# Fitting an antibody to a leucine-rich repeat protein

A binder at this site has to satisfy different kinds of chemistry at once. Aromatic and aliphatic side chains lie close to acids, lysines and exposed backbone groups. Covering the nonpolar surface is generally favorable, but any polar group that loses its water along the way needs a new partner.

The target is a leucine-rich repeat domain-containing protein from Leptospira noguchii, possibly a single domain of it, and the binder is an antibody Fv. All structures and binding outcomes here are predicted by computation, not measured.

Target sequence: MSFKKFSARNCMLKSIDKGIGKLTQCEILDLSNNEIEALPEEMIYMKSLKELRIQKNRITYFPEFLQDMTSLELIEVGENPIPKENWCKT

Starting antibody: VH: EVQLVQSGAEVKKPGESLRISCKGSGYTFTSYYITWVRQMPGKGLEWMGRIYVAKSLTNYSPSFQGHVTISADKSISTAYLQWSSLKASDTAMYYCARMIGLPLLAMDYWGQGTLVTVSS VL: DIQMTQSPSSLSASVGDRVTITCRASQSVGSYLNWYQQKPGKAPKLLIYAADNLESGVPSRFSGSGSGTDFTLTISSLQPEDFATYYCQQTFQLKKLTFGQGTKVEIK

The two are predicted to dock like this:
């Protein structure tokens, strides 16, 4: 059985287990509306990931490793405490 | 100061190959994307694709996939747009721009443009 | 594909006028919308990113608003140097960064 979509919305999650990187067939990851503070670097192994929804969490910066994920077709990251300077180029 | 300087205007015939360049300076070239935008005469802007310079990772607009190649040589801070076989419909102004990475993808500094004319 | 439609396609206004340009997306793009200014014979210039963030060095008379499908660029007091074509662009679709068709602003 392949997991093309993984969703754990509204689950009060504070972190994402590094084992998420083993979901190599996952195309849609929805972790919106949780308490997540960071994305694990192991996500780079999700070579099929097309949609990432992480809005309404506790993320304070956008991790650089997402730039390596060329499979991504959309990212929803709204309503996170990302300081405005982190949206202004660095 | 951030600058993107493009190669000069080109006059070509259909079927010929072409590579145009975009040299960045005044910033860390490998920290940003370089993107290409086409503007046909009297028309609006069309996004063609981008390259994440650090890793040479590309994304193409579906409209240009297979028609152009985007590449970079980070040792000389230069990105390229390349056609293996030009068509008359490729006549346009081509801009390179520095692009802020995911998720913004904003094009904050632009080259001066390279006019490509493809005619018999 | 998300299509971006700007209104109006052109307008004429006097110096000092408040100018409003709209951009409508065929589907929600969240806040992932940028605005560019292009003067004749020149490369485009970034004005607004992520719907409402003013780019450094852009005059404060420019502002952006909106989310989802409906976005607005406002010039609070039009100046002679604001004669240009303005483009919106959605960046929600990471491989299909669609521009609007442009709005030409002419000074009366």
């Amino acid at each position: 059985m392949s997991f093309k979509k993984f969703s754990a919305r509204n689950c009060m999650l504070k972190s994402i287990d590094k084992g998420i990187g083993k979901l190599t067939q996952c195309e849609i990851l929805d972790l919106s509306n949780n308490e997540i503070e960071a994305l694990p670097e192991e996500m780079i192994y999700m070579k099929s990931l097309k949609e990432l929804r992480i809005q309404k969490n506790r993320i304070t910066y956008f991790p650089e490793f997402l730039q390596d994920m060329t499979s991504l077709e959309l990212i929803e990251v709204g309503e996170n405490p990302i300081p405005k300077e982190n949206w202004c180029k660095t | 100061e951030v600058q993107l300087v493009q190669s000069g205007a080109e006059v070509k015939k259909p079927g010929e190959s072409l590579r145009i360049s975009c040299k960045g300076s005044g910033y860390t070239f490998t920290s940003y994307y370089i993107t290409w935008v086409r503007q046909m005469p009297g028309k609006g802007l069309e996004w063609m694709g981008r390259i994440y310079v650090a890793k040479s990772l590309t994304n193409y607009s579906p409209s240009f996939q297979g028609h152009v190649t985007i590449s970079a040589d980070k040792s000389i801070s230069t990105a390229y747009l390349q056609w293996s076989s030009l068509k008359a419909s490729d006549t346009a102004m081509y801009y390179c721009a520095r692009m802020i990475g995911l998720p913004l993808l904003a094009m904050d500094y632009w080259g001066q443009g390279t006019l490509v004319t493809v005619s018999s | 594909d998300i299509q971006m439609t700007q209104s109006p396609s052109s307008l004429s206004a006097s110096v000092g006028d408040r100018v409003t340009i709209t951009c409508r997306a065929s589907q929600s793009v969240g806040s992932y919308l940028n605005w560019y200014q292009q003067k004749p014979g020149k490369a485009p210039k970034l004005l607004i990113y992520a719907a409402d963030n003013l780019e450094s060095g852009v005059p404060s008379r420019f502002s952006g608003s909106g989310s989802g499908t409906d976005f607005t660029l406002t010039i609070s007091s039009l100046q002679p140097e604001d004669f240009a074509t303005y483009y919106c662009q959605q960046t929600f679709q990471l491989k299909k960064l669609t521009f609007g068709q442009g709005t030409k602003v002419e000074i009366k």

Antibody residues carry H: for the heavy chain or L: for the light chain, while target residues have no prefix. Numbering is sequential along each chain and follows no antibody scheme. Each round mutates the incumbent, meaning the best design so far.

## Round 1: H:Leu104 to Lys

With H:Leu104 to Lys, in CDR-H3, predicted binding suffers greatly. The leucine rests against Trp87 in a target helix, whereas the lysine variant cannot be placed on the target with confidence. A likely reason is that burying a charge at this nonpolar contact costs too much. The starting design remains the incumbent.

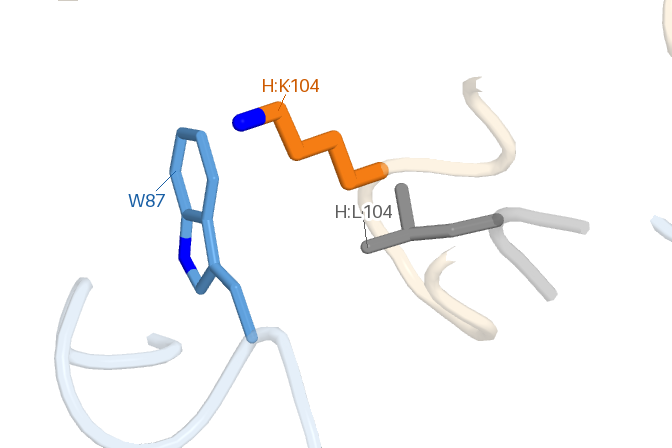
H:Leu104 to Lys beside Trp87, with the old side chain in gray, the new one in orange and the target in blue. Here and below, any dashes link polar atoms that lie close in one sampled model; the discussion ignores those that don't recur across predictions.

## Round 2: H:Tyr33 to Ser and H:Ile100 to Leu

The variant combining H:Tyr33 to Ser and H:Ile100 to Leu is predicted to engage the target far less strongly than the incumbent. In CDR-H1, H:Tyr33 hydrogen-bonds to both the side chain and backbone of Gln67, while H:Ile100 in CDR-H3 only grazes Lys89. No reliable binding arrangement emerges for the variant. Serine is probably too short to replace the tyrosine's bonds, though the mutations cannot be judged separately. Both are dropped.

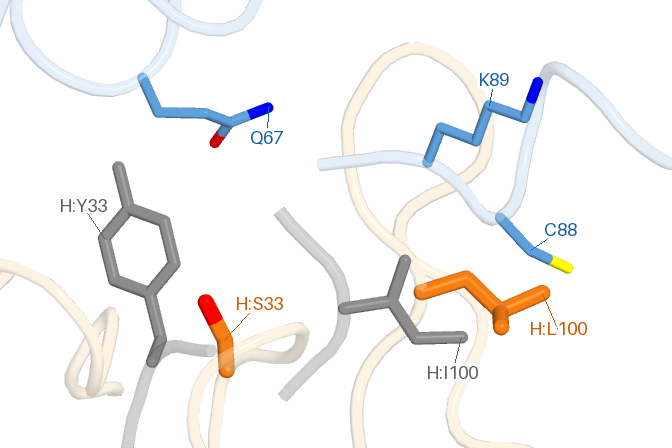
H:Tyr33 to Ser and H:Ile100 to Leu, with Gln67, Cys88 and Lys89.

## Round 3: H:Tyr32 to Thr

H:Tyr32 to Thr, in CDR-H1, is computed to be about neutral for affinity. The tyrosine's hydrogen bond to the Thr90 backbone disappears and threonine finds no lasting partner, while L:Phe92 gains contact with Glu76. The lost bond may be worth little, or the new packing may offset it. The incumbent stays.

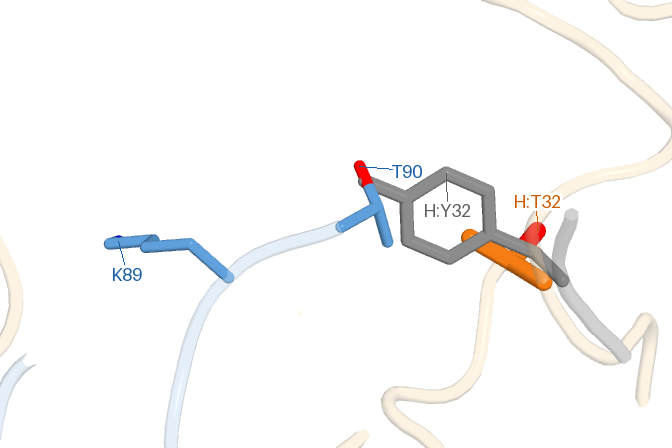
H:Tyr32 to Thr near Lys89 and Thr90.

## Round 4: H:Leu57 to Met

What H:Leu57 to Met does to predicted binding is reduce it. Either side chain at this CDR-H2 position lies against Asp68 and Thr70, so the contacts do not explain the loss. Leucine is retained.

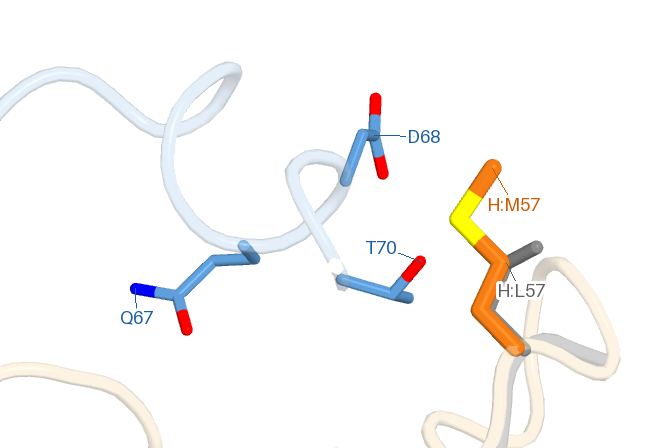
H:Leu57 to Met with Gln67, Asp68 and Thr70.

## Round 5: L:Leu94 to Met

According to the structural model, L:Leu94 to Met decreases binding. This CDR-L3 leucine nestles along Leu72, Glu73, Leu74 and Ile75, and its backbone hydrogen-bonds to that of Glu73. With methionine, the antibody's placement becomes uncertain. Both residues are hydrophobic, which suggests that leucine's branched shape matters here. The mutation is discarded.

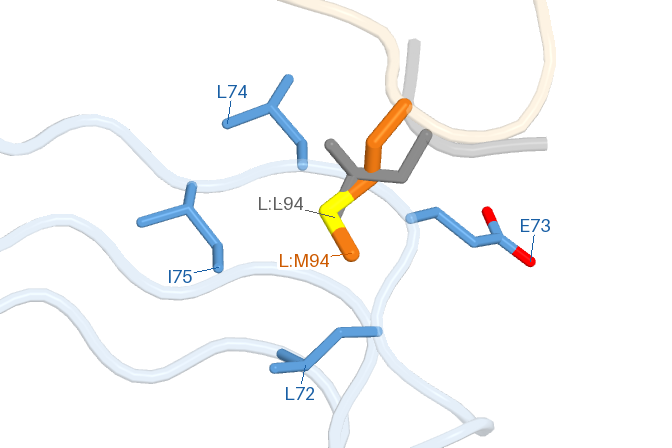
L:Leu94 to Met alongside Leu72, Glu73, Leu74 and Ile75.

## Round 6: H:Tyr109 to Trp

With H:Tyr109 to Trp, predicted binding is essentially unaffected. Neither ring, at the end of CDR-H3, keeps in touch with the target, so the extra aromatic surface presumably has nothing to cover. The incumbent keeps its tyrosine.

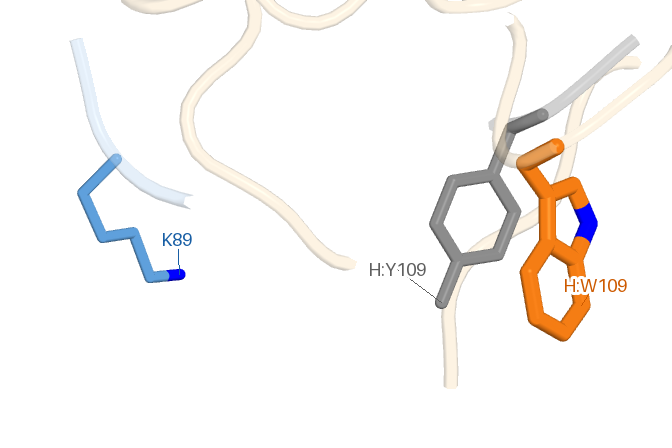
H:Tyr109 to Trp, shown with Lys89.

## Round 7: H:Tyr52 to Arg

The H:Tyr52 to Arg variant is expected to engage the target more strongly than the incumbent. Tyrosine at this CDR-H2 position simply leans on Gln67. Arginine preserves that contact and adds salt bridges to Glu64 and Asp68, about a helical turn apart. Elsewhere, L:Tyr32 gains packing with Val77 and H:Leu102 loses it with Ile75.

The gain plausibly comes from charge complementarity: arginine's long stem can still pack while its positive tip reaches the acids. This variant becomes the incumbent.

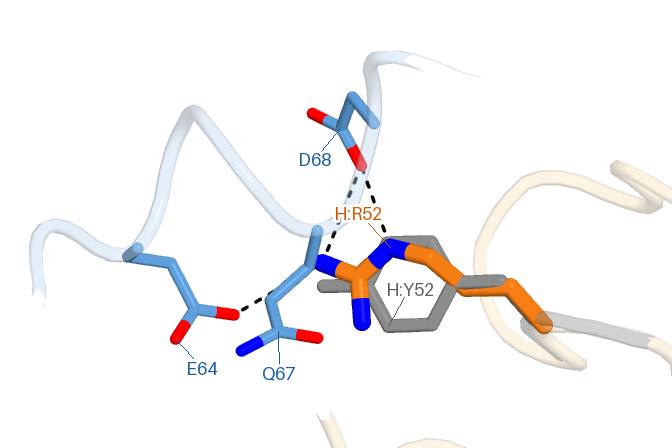
H:Tyr52 to Arg with Glu64, Gln67 and Asp68.

## Round 8: H:Leu57 to Trp and H:Pro103 to Gly

Together, H:Leu57 to Trp and H:Pro103 to Gly are computed to be strongly affinity-reducing. Tryptophan meets Asp68 and Thr70 as leucine does, but glycine in CDR-H3 hardly reaches Phe62, Val77 and Trp87, which proline covers. The H:Arg52 bridge to Glu64 breaks, as do hydrogen bonds from H:Tyr33 and H:Asn59 to the target backbone. In exchange, H:Arg52 bonds to the Gln67 backbone and H:Leu102 regains Ile75.

An uncovered hydrophobic patch, a looser loop or the bulk of tryptophan could each contribute. Neither mutation is kept.

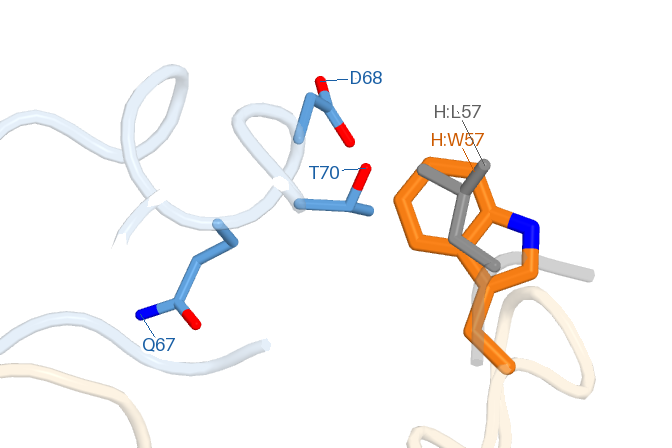
H:Leu57 to Trp with Gln67, Asp68 and Thr70.

## Round 9: H:Ile100 to Met and L:Gln93 to Phe

The joint effect of H:Ile100 to Met and L:Gln93 to Phe is to improve predicted binding. In the incumbent, H:Ile100 lies against Lys89, and methionine contacts Cys88 instead. In CDR-L3, a glutamine that only brushes Glu73 gives way to a ring resting on Leu74. H:Leu102 also recovers its contact with Ile75. Better nonpolar packing is a reasonable explanation, although this round cannot divide the credit. Both mutations enter the incumbent.

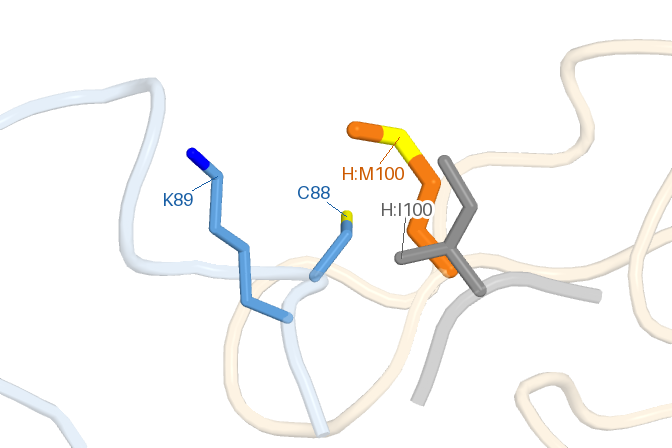
H:Ile100 to Met beside Cys88 and Lys89.

## Round 10: H:Pro103 to Met

According to the model, H:Pro103 to Met increases binding. Proline at this stage touches Phe62 and Val77, and methionine extends that coverage to Ile82 and Trp87. In addition, H:Gly101 forms a backbone-to-backbone hydrogen bond with Cys88, and H:Tyr33 settles against Thr90.

The longer, flexible side chain appears to fill the hydrophobic patch more completely, and removing proline's ring may let the loop adjust. The mutation is carried forward.

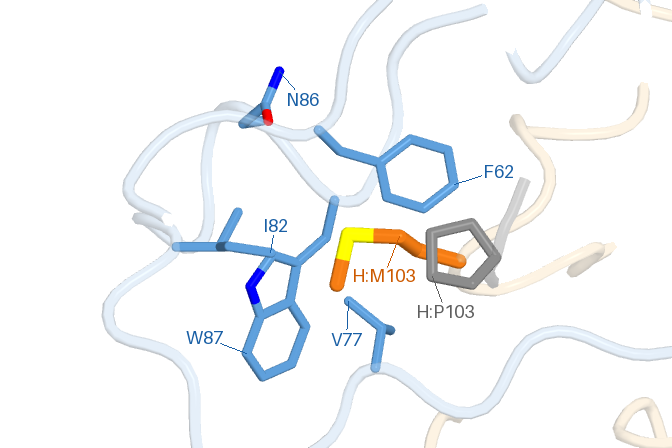
H:Pro103 to Met among Phe62, Val77, Ile82, Asn86 and Trp87.

## Round 11: H:Met103 to Ile and L:Phe92 to Met

With H:Met103 to Ile and L:Phe92 to Met, predicted binding suffers. Isoleucine holds on to Phe62, Ile82 and Trp87 but misses Val77. In CDR-L3, methionine has the same partners as phenylalanine, Leu74 and Glu76. Isoleucine's shorter reach may be responsible, but so may the loss of the flat ring. The incumbent is unchanged.

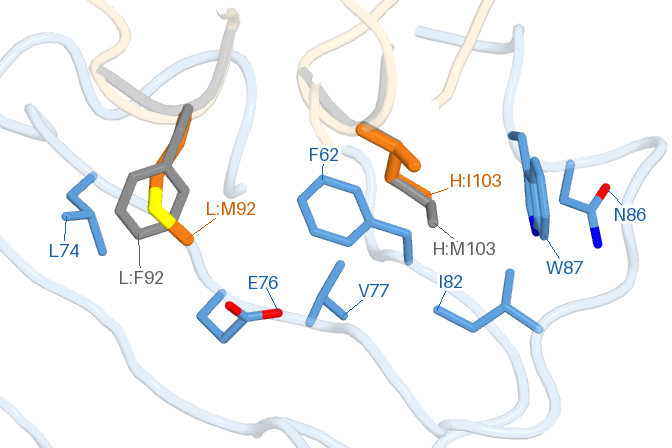
H:Met103 to Ile and L:Phe92 to Met, with Phe62, Leu74, Glu76, Val77, Ile82 and Trp87.

## Round 12: L:Tyr32 to Thr

The L:Tyr32 to Thr variant is predicted to engage the target much less strongly than the incumbent. This CDR-L1 tyrosine lies against Glu76 and hydrogen-bonds to it and to the Val77 backbone. Threonine makes no persistent contact. Across the interface, H:Met103 loses Ile82 and H:Leu104 loses Trp87, although L:Lys95 picks up Ser71.

The tyrosine therefore seems both to grip the target and to help seat CDR-H3. It stays in place.

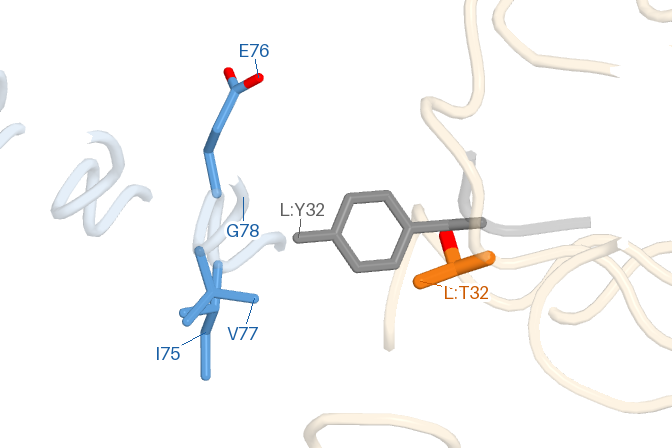
L:Tyr32 to Thr with Ile75, Glu76, Val77 and Gly78.

## Round 13: L:Phe93 to Gln

L:Phe93 to Gln, a return to the starting residue, is computed to be affinity-reducing. Packing against Leu74 is replaced by a glancing approach to Glu73, and neighboring L:Phe92 loses Glu76. This isolates one of the mutations from round 9 and supports a contribution from the phenylalanine, leaving that of H:Met100 unresolved. L:Phe93 is retained.

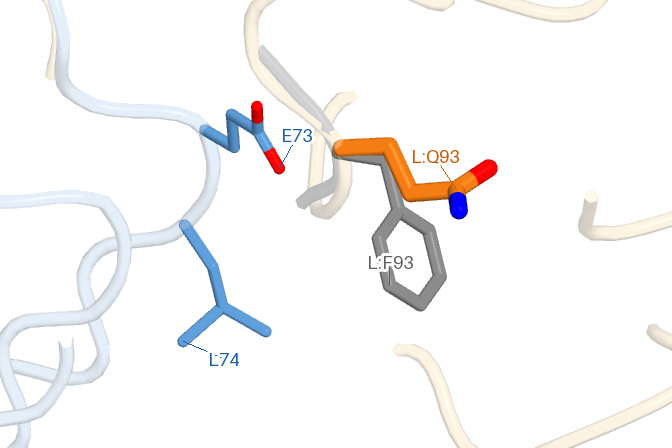
L:Phe93 to Gln beside Glu73 and Leu74.

## Round 14: H:Arg52 to Thr and L:Leu94 to Phe

What H:Arg52 to Thr and L:Leu94 to Phe do to predicted binding is reduce it sharply. The incumbent's arginine bridges Glu64 and Asp68, packs against Gln67 and Asp68, and hydrogen-bonds to Thr90. Its leucine fits the stretch from Leu72 to Ile75.

The variant yields no trustworthy complex, so its contacts are unknown. Threonine cannot form salt bridges and phenylalanine may fit poorly, but their shares of the loss cannot be separated. Both are rejected.

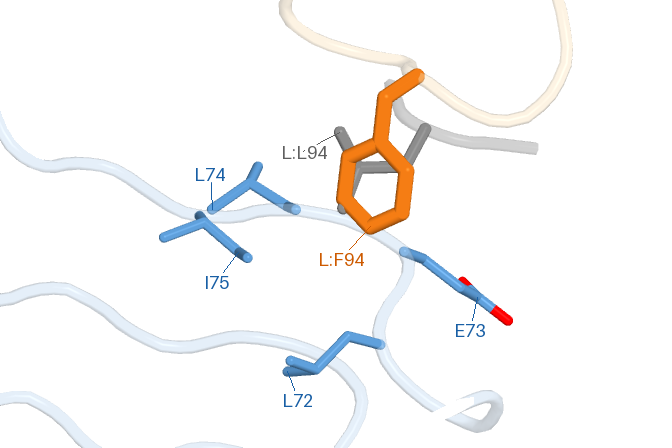
L:Leu94 to Phe alongside Leu72, Glu73, Leu74 and Ile75.

## Round 15: L:Phe92 to Ser

In the model, L:Phe92 to Ser greatly decreases binding. The ring covers Leu74 and Glu76, whereas serine merely skims Glu73, Leu74 and Ile75. Also lost are the L:Tyr32 hydrogen bond to Glu76, the H:Tyr33 bond to the Gln67 backbone and the packing of H:Arg52 against Asp68. Bulk here probably helps position both chains, and the incumbent keeps its phenylalanine.

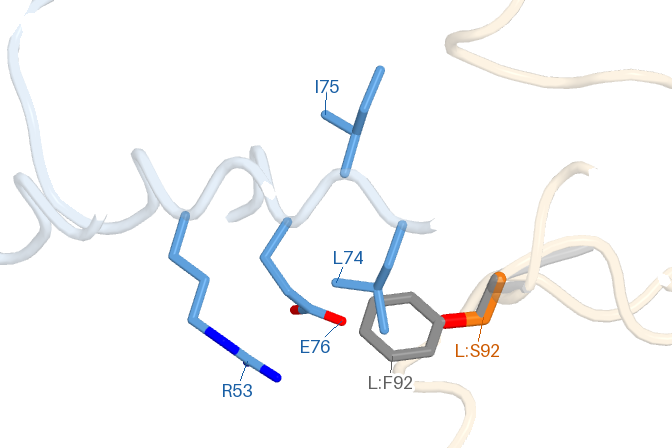
L:Phe92 to Ser with Arg53, Leu74, Ile75 and Glu76.

## Round 16: H:Gly101 to Ala

With H:Gly101 to Ala, in CDR-H3, predicted binding suffers. The backbone bond to Cys88 survives and alanine adds contact with Lys89 and Thr90, so the contacts offer no clear cause. Glycine may allow a backbone shape or close approach that a methyl group hinders. The mutation is not adopted.

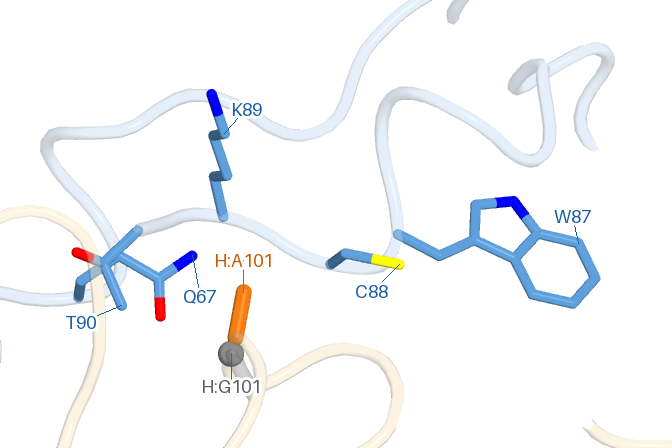
H:Gly101 to Ala with Gln67, Trp87, Cys88, Lys89 and Thr90.

## The final design

The best design is the incumbent established in round 10. It carries H:Tyr52 to Arg, H:Ile100 to Met, H:Pro103 to Met and L:Gln93 to Phe. Its predicted binding is far better than that of the starting antibody, and its interface is modelled with confidence.

Final antibody: VH: EVQLVQSGAEVKKPGESLRISCKGSGYTFTSYYITWVRQMPGKGLEWMGRIRVAKSLTNYSPSFQGHVTISADKSISTAYLQWSSLKASDTAMYYCARMMGLMLLAMDYWGQGTLVTVSS VL: DIQMTQSPSSLSASVGDRVTITCRASQSVGSYLNWYQQKPGKAPKLLIYAADNLESGVPSRFSGSGSGTDFTLTISSLQPEDFATYYCQQTFFLKKLTFGQGTKVEIK

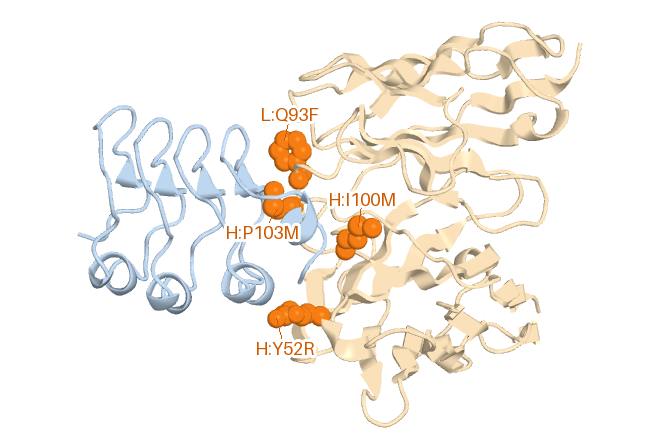
The whole final complex, with the target in pale blue, the antibody in pale orange and side chains that differ from the start as orange spheres.

## What this target wants from a binder

Over the patch formed by Phe62, Val77, Ile82 and Trp87, the predictions favor a hydrophobic CDR-H3, with the long H:Met103 flanked by H:Leu102 and H:Leu104. Beside them, H:Met100 and the backbone of H:Gly101 meet Cys88. At Glu64 and Asp68 they favor positive charge with reach, supplied by H:Arg52, with H:Lys55 also pairing with Asp68 and H:Tyr33 hydrogen-bonding to nearby Gln67.

Along Leu72 to Val77, the predictions favor light-chain rings and a branched aliphatic residue: L:Tyr32 for its hydrogen bonds, L:Phe92 and L:Phe93 over Leu74, and L:Leu94 for its fit.

They disfavor lysine at H:104, small polar replacements for L:Tyr32 or L:Phe92, glutamine at L:93 and even a methyl group at H:101. Methionine suits H:103 but fares worse than leucine at H:57 and L:94, so hydrophobicity alone is a poor guide. The mutations tried at H:32 and H:109 make little predicted difference. Overall, the predictions favor side chains whose shape and charge match the surface directly opposite them.